# Tuning a minibinder against a flavodoxin family protein

Our target is a flavodoxin family protein from Methanomicrobium.

Target sequence: MKVLGISFSPRNGNSQALVEHVLKGAKDAGAETELVRFCDLQVKNCKGCGFCKAPGNGTCSIKDEMQDLYKKIDSADAIVLGAPVYFGRMNAPAYTFIDRLYAMLNPDFSLRISGGKKLAVAVTCGGGPVEDMEKINGYLTTIGGFFGWTGKGLVCERNLMEKDAVLKCADKLKEAEKLGKTLTE

Starting binder sequence: QSRLEQLRSQRAAMFKRMARRYANLKKQQGGSLDPESERIYMDVMMAQARWFQEQIEAEEAKLQ

Predicted structure:
């Protein structure tokens, strides 16, 4: 079993720490794990060009590091998506990723990446209500549904004003590890 | 066989595929979706259905 964590944080911050602890829980339960820091990749925004929907093309026209990420996603049995929350939404890199996933649907919505994956969500904010992060989990679960993915849960924490404040939230880190164990079941 | 038959077959496959994924999404969420998730799902599916209809009409026009 292989679990891929994708962190959209521009830094090694609170949301990435939650992703790492979800991965730790999966690894402790016997999974192979990998962390991808999305902001370290050279990935451009979708151009809206329609190339991926033309007959015979099979992927996005943009030849950047998203192409290797498609392969990692394809081979994974579970995906962990983690992002900081600003203004009630995920940061911009998360939406670049989501837009570029559209290329993995054929025009008839058959899949260019394997279906049946499990999805976990890990998000943090400095302020704002928990409901914002619950809506993000609902949104990501709905997007995953187009790919045949199954949402397994959310780990989130609010009021994290410092870069690594979540490391002091032992109960939350354990909650993240428990979620990771669930991906292996 | 024909481009037109292929398009109609692909559209039918898309509806069947998406109906299954919609049912699975509802099941994992306790039998219902919140209104925003349902709207997103239906909007995306209907936009693709309109795209297929446009392609089918264009092929029908070539056969006139």
């Amino acid at each position: 079993m292989k679990v891929l964590g994708i962190s959209f944080s521009p830094r090694n911050g609170n949301s990435q720490a939650l992703v790492e602890h979800v991965l730790k829980g999966a690894k402790d339960a016997g999974a192979e794990t990998e962390l991808v820091r999305f902001c370290d990749l050279q990935v451009k925004n979708c151009k809206g060009c329609g190339f991926c929907k033309a007959p015979g093309n099979g992927t996005c026209s943009i030849k950047d590091e998203m192409q290797d990420l498609y392969k990692k996603i394809d081979s994974a049995d579970a995906i962990v998506l983690g992002a900081p929350v600003y203004f009630g939404r995920m940061n911009a890199p998360a939406y670049t990723f989501i837009d570029r996933l559209y290329a993995m649907l054929n025009p008839d919505f058959s899949l260019r990446i394997s279906g049946g994956k499990k999805l976990a969500v890990a998000v943090t904010c400095g302020g704002g209500p928990v409901e914002d992060m619950e809506k993000i989990n609902g949104y990501l679960t709905t997007i995953g549904g187009f790919f045949g993915w199954t949402g397994k849960g959310l780990v989130c924490e609010r009021n994290l004003m410092e870069k690594d404040a979540v490391l002091k939230c032992a109960d939350k880190l354990k909650e993240a590890e428990k979620l990771g164990k669930t991906l292996t079941e | 066989q024909s481009r037109l038959e292929q398009l109609r077959s692909q559209r039918a496959a898309m509806f069947k595929r998406m109906a299954r994924r919609y049912a699975n999404l509802k099941k994992q969420q306790g039998g219902s979706l919140d209104p925003e998730s349902e709207r997103i799902y239906m909007d995306v599916m209907m936009a693709q259905a309109r795209w297929f209809q446009e392609q089918i009409e264009a092929e029908e026009a070539k056969l006139q």

Every structure we discuss, and every gain, loss or tie in affinity, is computed rather than measured.

## Round 1: R21V and V44Y

We begin with one mutation on each binder helix. On the first, Arg21 hydrogen-bonds to the target backbone at Phe109 and Phe146 and touches Leu111. On the second, Val44 rests against those same phenylalanines.

Together, R21V and V44Y are expected to reduce affinity, so the starting design remains our parent, the one we build on. Val21 touches only target Gly145, while Tyr44 trades Phe109 for Tyr102. Either the lost hydrogen bonds or the bulky tyrosine could be responsible.

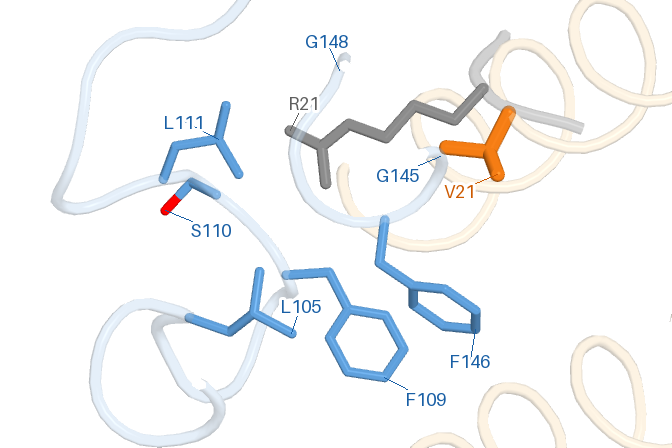
R21V near target Phe109, Gly145 and Phe146, with the old side chain gray, the new one orange and target residues blue. Throughout, dashed lines are the polar contacts of just the one model drawn; the description keeps to bonds found in a majority of the models.

## Round 2: M14A and I40S

Now two side chains shrink. Met14, on the first helix, lies against target Asp108 and Phe109, and Ile40, on the second, meets Tyr139.

Here we expect a large reduction in affinity, and keep neither mutation. Ala14 retains both partners, but Ser40 leaves target Tyr139 and only grazes Thr142 and Phe146. The smaller residues probably bury too little nonpolar surface.

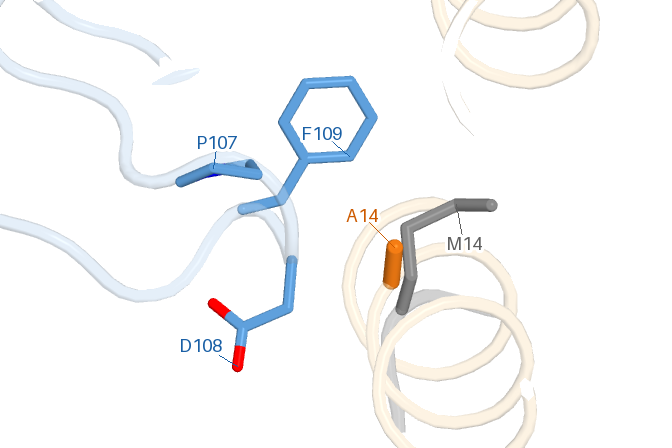
M14A beside target Pro107, Asp108 and Phe109.

## Round 3: R17N and R21L

What about replacing two arginines on the first helix? Arg17 makes a salt bridge and a backbone hydrogen bond with target Asp108, and Arg21 bonds to the backbone of Phe109 and Phe146.

Predicted affinity is about unchanged, and the parent stays. Asn17 keeps the backbone bond to target Asp108 and touches Phe109, while Leu21 leans on Phe146. This suggests that neither charge is essential when the replacements still make useful contacts.

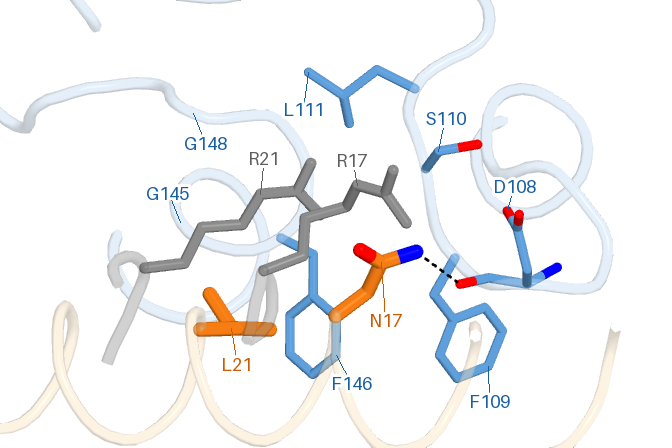
R17N and R21L near target Asp108, Phe109 and Phe146.

## Round 4: R21V and F52L

Valine again replaces Arg21, with its bonds to the target backbone. This time it comes with a mutation at Phe52, which sits late in the second helix against target Pro107 and Asp108.

The pair is expected to enhance affinity, and we carry both forward. Val21 contacts target Phe146, and Leu52 keeps Pro107. Elsewhere, binder Arg3 reaches target Pro55, and binder Gln10 meets Pro107 and Asp108. Perhaps the smaller leucine lets the first helix settle closer. Set beside round 1, this shows how much the outcome of R21V depends on the accompanying mutation.

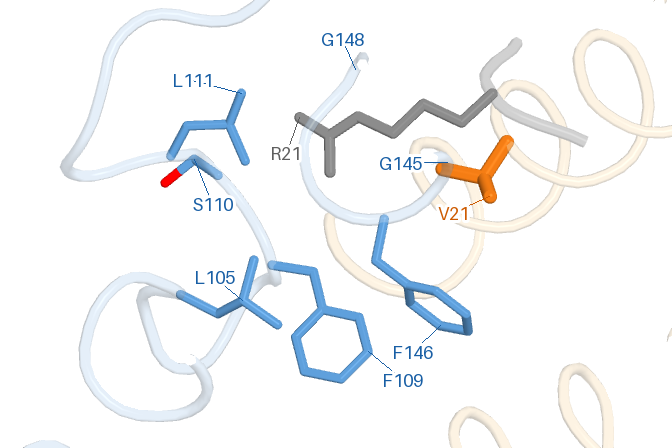
R21V with target Phe109, Leu111 and Phe146.

## Round 5: A13G, Q48M and L52Y

In our new parent, Ala13 just brushes target Asp108, and Leu52 touches Pro107. Gln48, on the second helix, hydrogen-bonds to target Tyr102 and the Pro107 backbone.

These mutations are expected to reduce affinity, so we drop them. Met48 still touches target Phe109 but loses both hydrogen bonds, while Tyr52 picks up one to the Pro107 backbone. That may be a poor exchange, and glycine at 13 may also loosen the first helix.

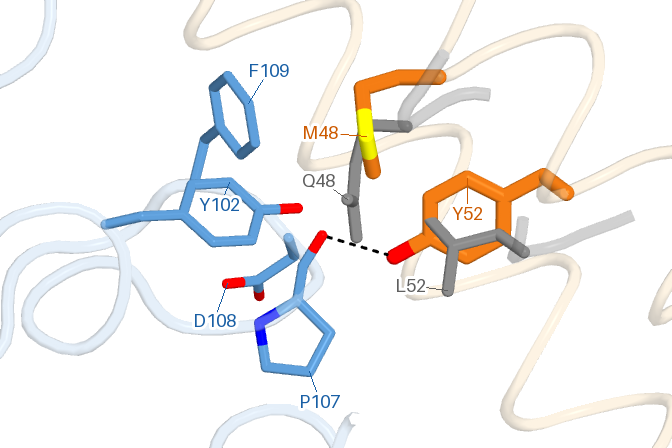
Q48M and L52Y near target Tyr102, Pro107 and Phe109.

## Round 6: L25H and L52Y

Next, two leucines become polar rings. Leu25, on the first helix, sits against target Thr142, and Leu52 against Pro107.

Expected affinity falls, and the parent stands. Yet His25 gains a hydrogen bond to target Thr142, and Tyr52 one to the Asp108 backbone. The cost may lie elsewhere, since binder Arg3 and Gln10 lose their contacts. Notice that both Tyr52 variants separate Arg3 from target Pro55.

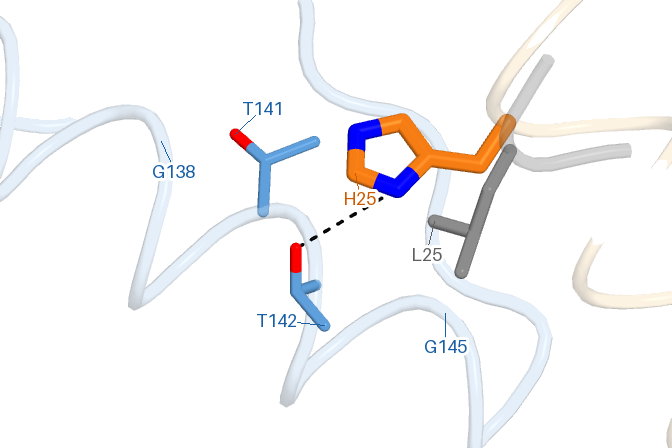
L25H beside target Thr141 and Thr142.

## Round 7: R17E, V21A and S37K

Here Arg17 starts out paired with target Asp108, and Val21 touches Phe146. Ser37, early in the second helix, hydrogen-bonds to target Thr142.

The three mutations are expected to reduce affinity sharply, and are discarded. No reliable bound arrangement emerges, so we can only reason from chemistry. Glutamate may repel target Asp108, alanine offers less surface, and lysine may be too long to replace the serine's bond.

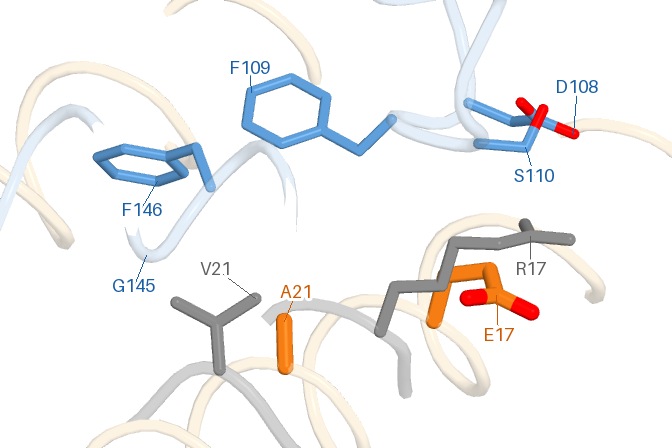
R17E and V21A with target Asp108, Phe109 and Phe146.

## Round 8: L25V and I40V

Each of these mutations removes a single carbon. Leu25 contacts target Thr142, and Ile40 spans Tyr139 and Thr142.

We expect this trimming to reduce affinity, so we keep the parent. Val25 is left skimming target Gly145, and Val40 holds Thr142 but loses Tyr139. Both appear to fit this target helix less closely.

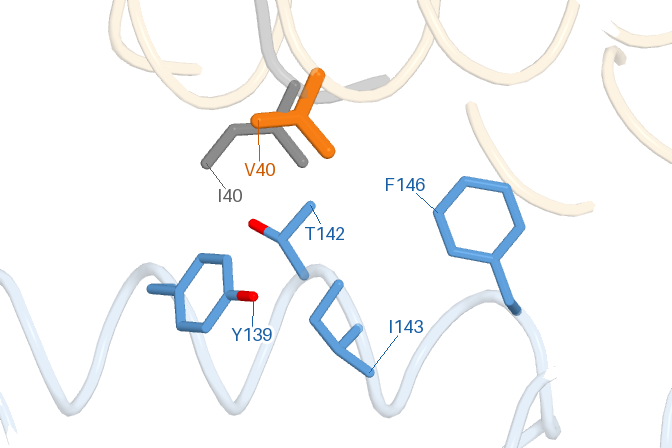
I40V near target Tyr139 and Thr142.

## Round 9: M18F and I40T

Met18, midway along the first helix, lies against target Phe109 and Phe146. It becomes aromatic, while Ile40, against Tyr139 and Thr142, becomes more polar.

This combination is expected to enhance affinity and becomes the parent. Both new residues keep their predecessors' partners, and binder Glu36 gains a salt bridge to target Lys135. A ring may suit the two phenylalanines, and threonine may suit neighbors that bear hydroxyls, but we cannot divide the credit.

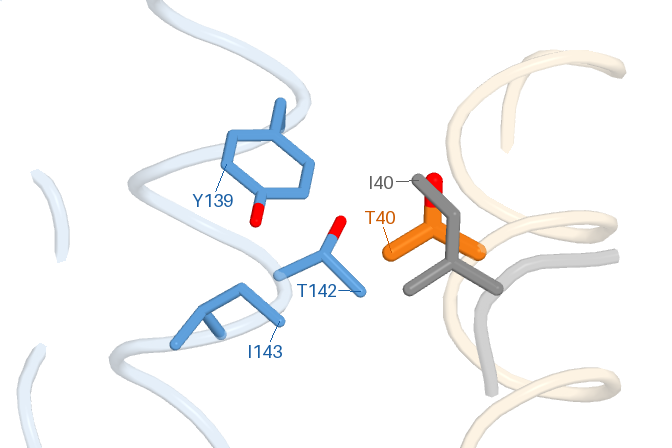
I40T with target Tyr139, Thr142 and Ile143.

## Round 10: M14F and L52F

Now we add two phenylalanines facing the same target loop, where Met14 touches Asp108 and Leu52 touches Pro107.

The prediction is reduced affinity, and neither is kept. Phe14 adds target Phe109, Phe52 keeps Pro107, and binder Glu36 loses its salt bridge to Lys135. That distant loss may matter, as the local contacts don't explain the decline.

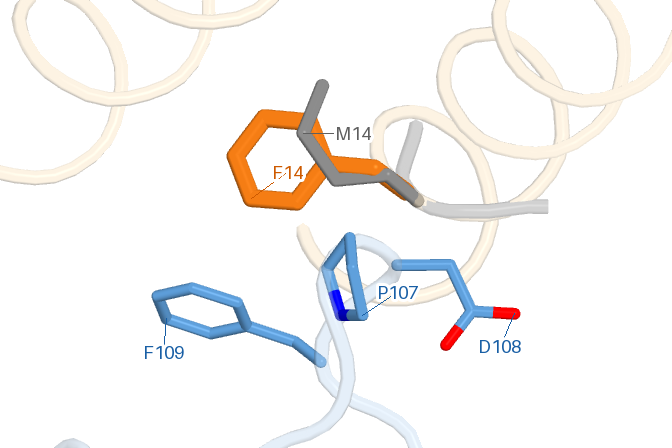
M14F beside target Pro107, Asp108 and Phe109.

## Round 11: F18M and L52F

Both mutations restore starting residues. In the parent, Phe18 contacts target Phe109 and Phe146, and Leu52 contacts Pro107.

Going back is expected to reduce affinity, so the parent holds. Met18 and Phe52 keep the same partners, but binder Gln10 loses target Pro107 and binder Ala13 loses Asp108. Possibly a ring at 52 disturbs how the first helix meets this loop, though Met18 could contribute.

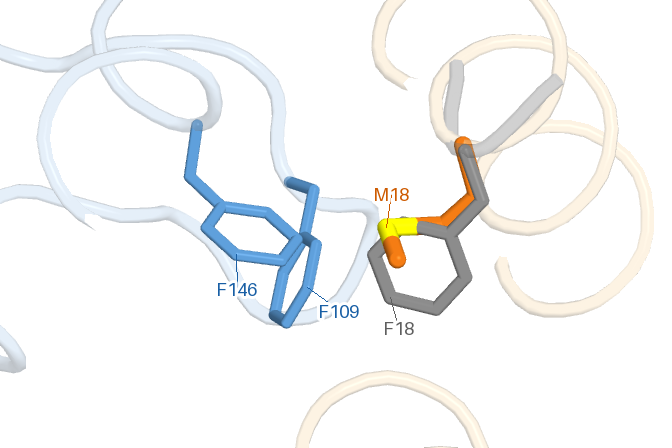
F18M against target Phe109 and Phe146.

## Round 12: Q10I, F18Y and L25I

All three sites lie on the first helix. Gln10 touches target Pro107 and Asp108, Phe18 meets Phe109 and Phe146, and Leu25 covers Thr141 and Thr142.

Predicted affinity drops steeply, and we set the variant aside. Ile10 adds target Pro55, but Tyr18 loses Phe146 and Ile25 hardly reaches the surface. Binder Gln28 also loses its hydrogen bond to the target Gly151 backbone. A hydroxyl may be unwelcome at 18, and branching near the backbone may fit poorly at 25, as with valine earlier.

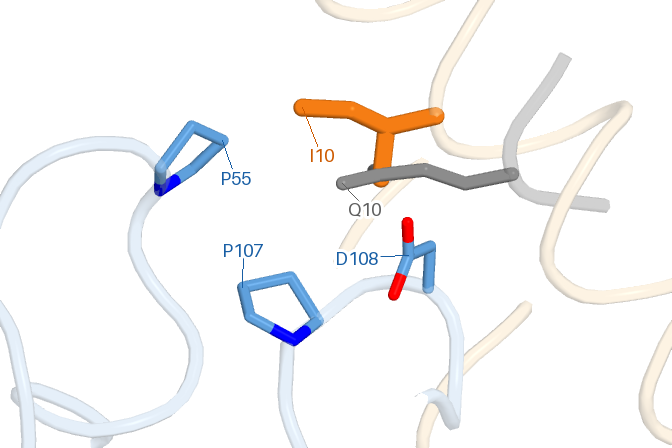
Q10I near target Pro55, Pro107 and Asp108.

## Round 13: M14F, Y41F and L52F

We revisit Met14, against target Asp108, and Leu52, against Pro107. We also remove the hydroxyl from Tyr41, a second-helix residue touching target Phe146.

This set is expected to reduce affinity and goes no further. Phe14 adds target Phe109 and Phe41 adds Thr142, but binder Phe18 loses Phe109, and Gln28 loses its backbone bond. The rings at 14 and 18 might compete, although round 10 shows no such displacement.

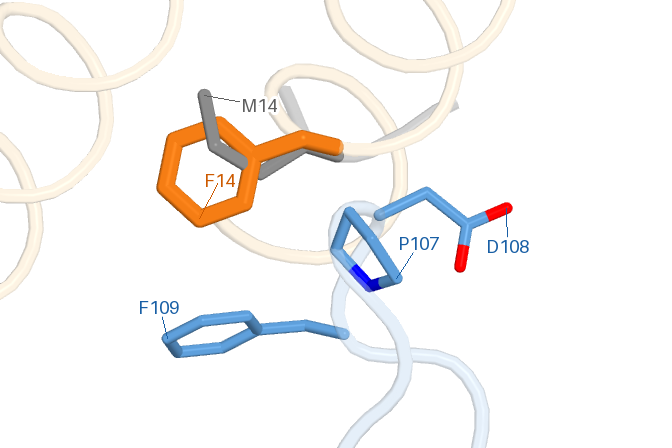
M14F with target Pro107, Asp108 and Phe109.

## Round 14: M14F, F18M and Q48H

This time Met14, on target Asp108, and Phe18, on Phe109 and Phe146, swap identities. Histidine replaces Gln48, which bonds to target Tyr102 and the Pro107 backbone.

We expect enhanced affinity, and all three enter the parent. Phe14 reaches target Phe109 while Met18 keeps both phenylalanines. His48 preserves both hydrogen bonds and adds contact with target Lys53, though binder Leu52 leaves Pro107. Histidine's extra surface may help, as may a flexible methionine next to the new ring.

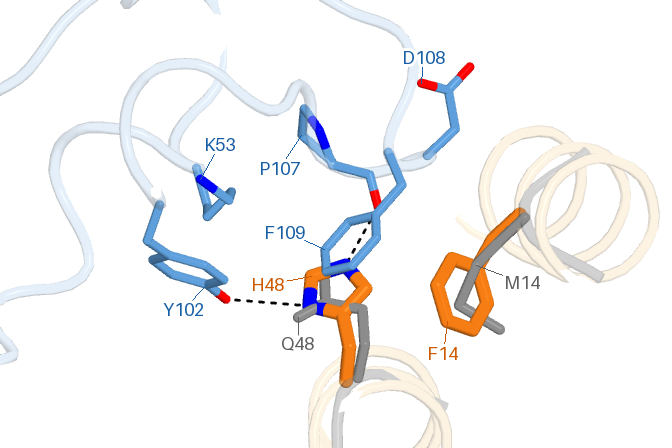
Q48H and M14F among target Lys53, Tyr102, Pro107 and Phe109.

## Round 15: A13Y and F14N

Consider two neighbors on the first helix. Ala13 touches target Asp108, and Phe14 covers both Asp108 and Phe109.

Mutating them is expected to reduce affinity, so the parent is unchanged. Tyr13 and Asn14 touch only target Asp108, and binder His48 loses target Lys53. A ring at 13 apparently cannot make up for lost nonpolar contact at 14.

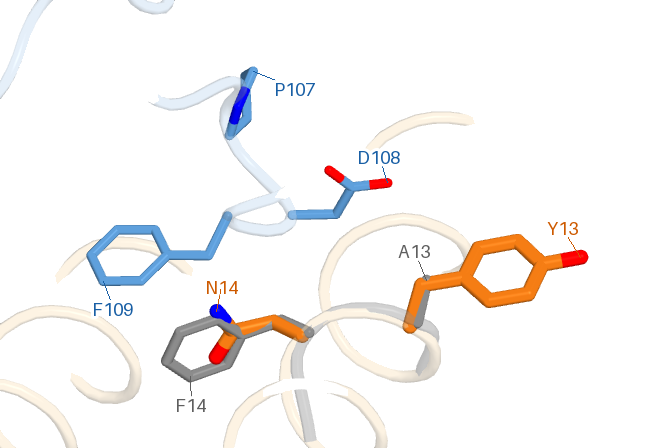
A13Y and F14N beside target Asp108 and Phe109.

## Round 16: R17S and T40Y

One side chain shrinks and another grows. Arg17 now lies along target Phe109 and Ser110, while Thr40 sits against Tyr139 and Thr142.

A large reduction in affinity is expected, and we keep neither. The complex is too uncertain for us to read its contacts. Serine may be too short to cover the target loop, and tyrosine too large to fit against the target helix.

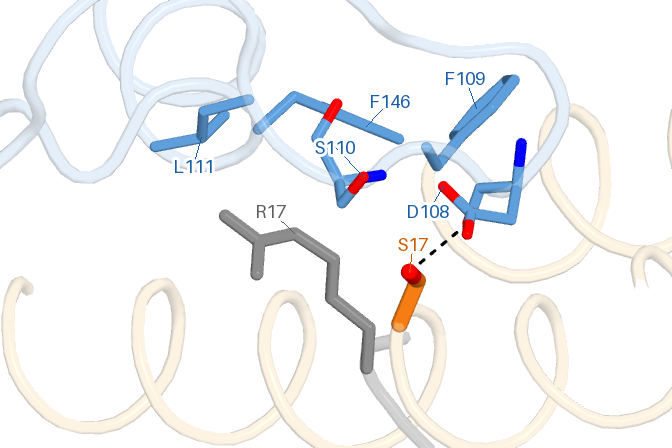
R17S with target Asp108, Phe109 and Ser110.

## Round 17: R3Y and Y41F

Arg3, near the binder's amino terminus, touches target Pro55, and Tyr41 rests on target Phe146.

Affinity is expected to stay about level, so we retain the parent. Tyr3 and Phe41 keep those same partners, suggesting that neither the charge at 3 nor the hydroxyl at 41 contributes much.

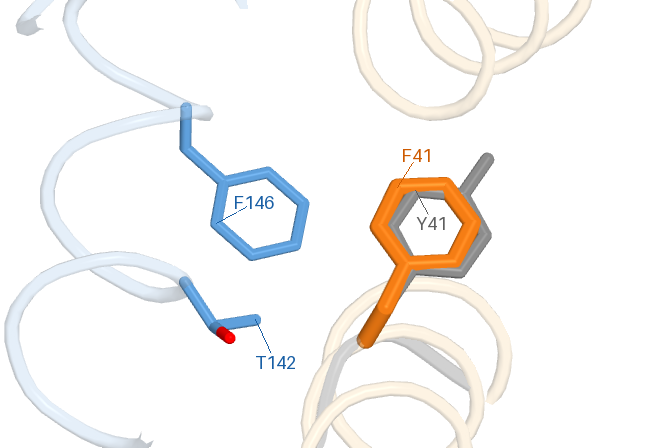
Y41F near target Thr142 and Phe146.

## What this target wants

Our best design comes from round 14. It carries M14F, R21V, I40T, Q48H and F52L, which together are expected to enhance affinity greatly over the start.

Final binder sequence: QSRLEQLRSQRAAFFKRMARVYANLKKQQGGSLDPESERTYMDVMMAHARWLQEQIEAEEAKLQ

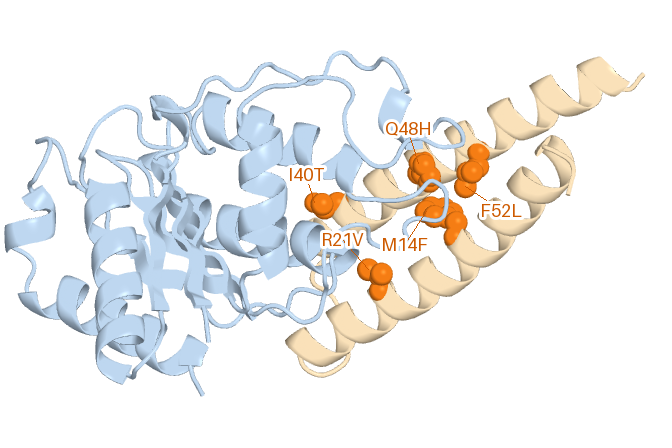
The whole final complex, with the target pale blue, the binder pale orange and side chains that differ from the start as orange spheres.

Our mutations always come in groups, so preferences at single positions are inferences. Above all, the predictions favor nonpolar cover for target Phe109 and Phe146, supplied by binder Phe14, Met18, Val21, Val44 and a ring at 41. Beside that patch, they favor a residue at 48 that hydrogen-bonds to target Tyr102 and the Pro107 backbone, as histidine and glutamine do.

Along the target helix, they favor leucine at 25 against Thr142, and threonine or isoleucine at 40 against Tyr139. Binder Ser37 and Gln28 add hydrogen bonds to target Thr142 and the Gly151 backbone. At 17, arginine fits and asparagine appears tolerated.

And what should we avoid? The predictions lean against rings in place of Leu52, small residues at 14, glutamate or serine at 17, tyrosine at 18 or 44, and serine, valine or tyrosine at 40. They favor a binder that covers the target's two phenylalanines while staying close to both the loop and the helix that carry them.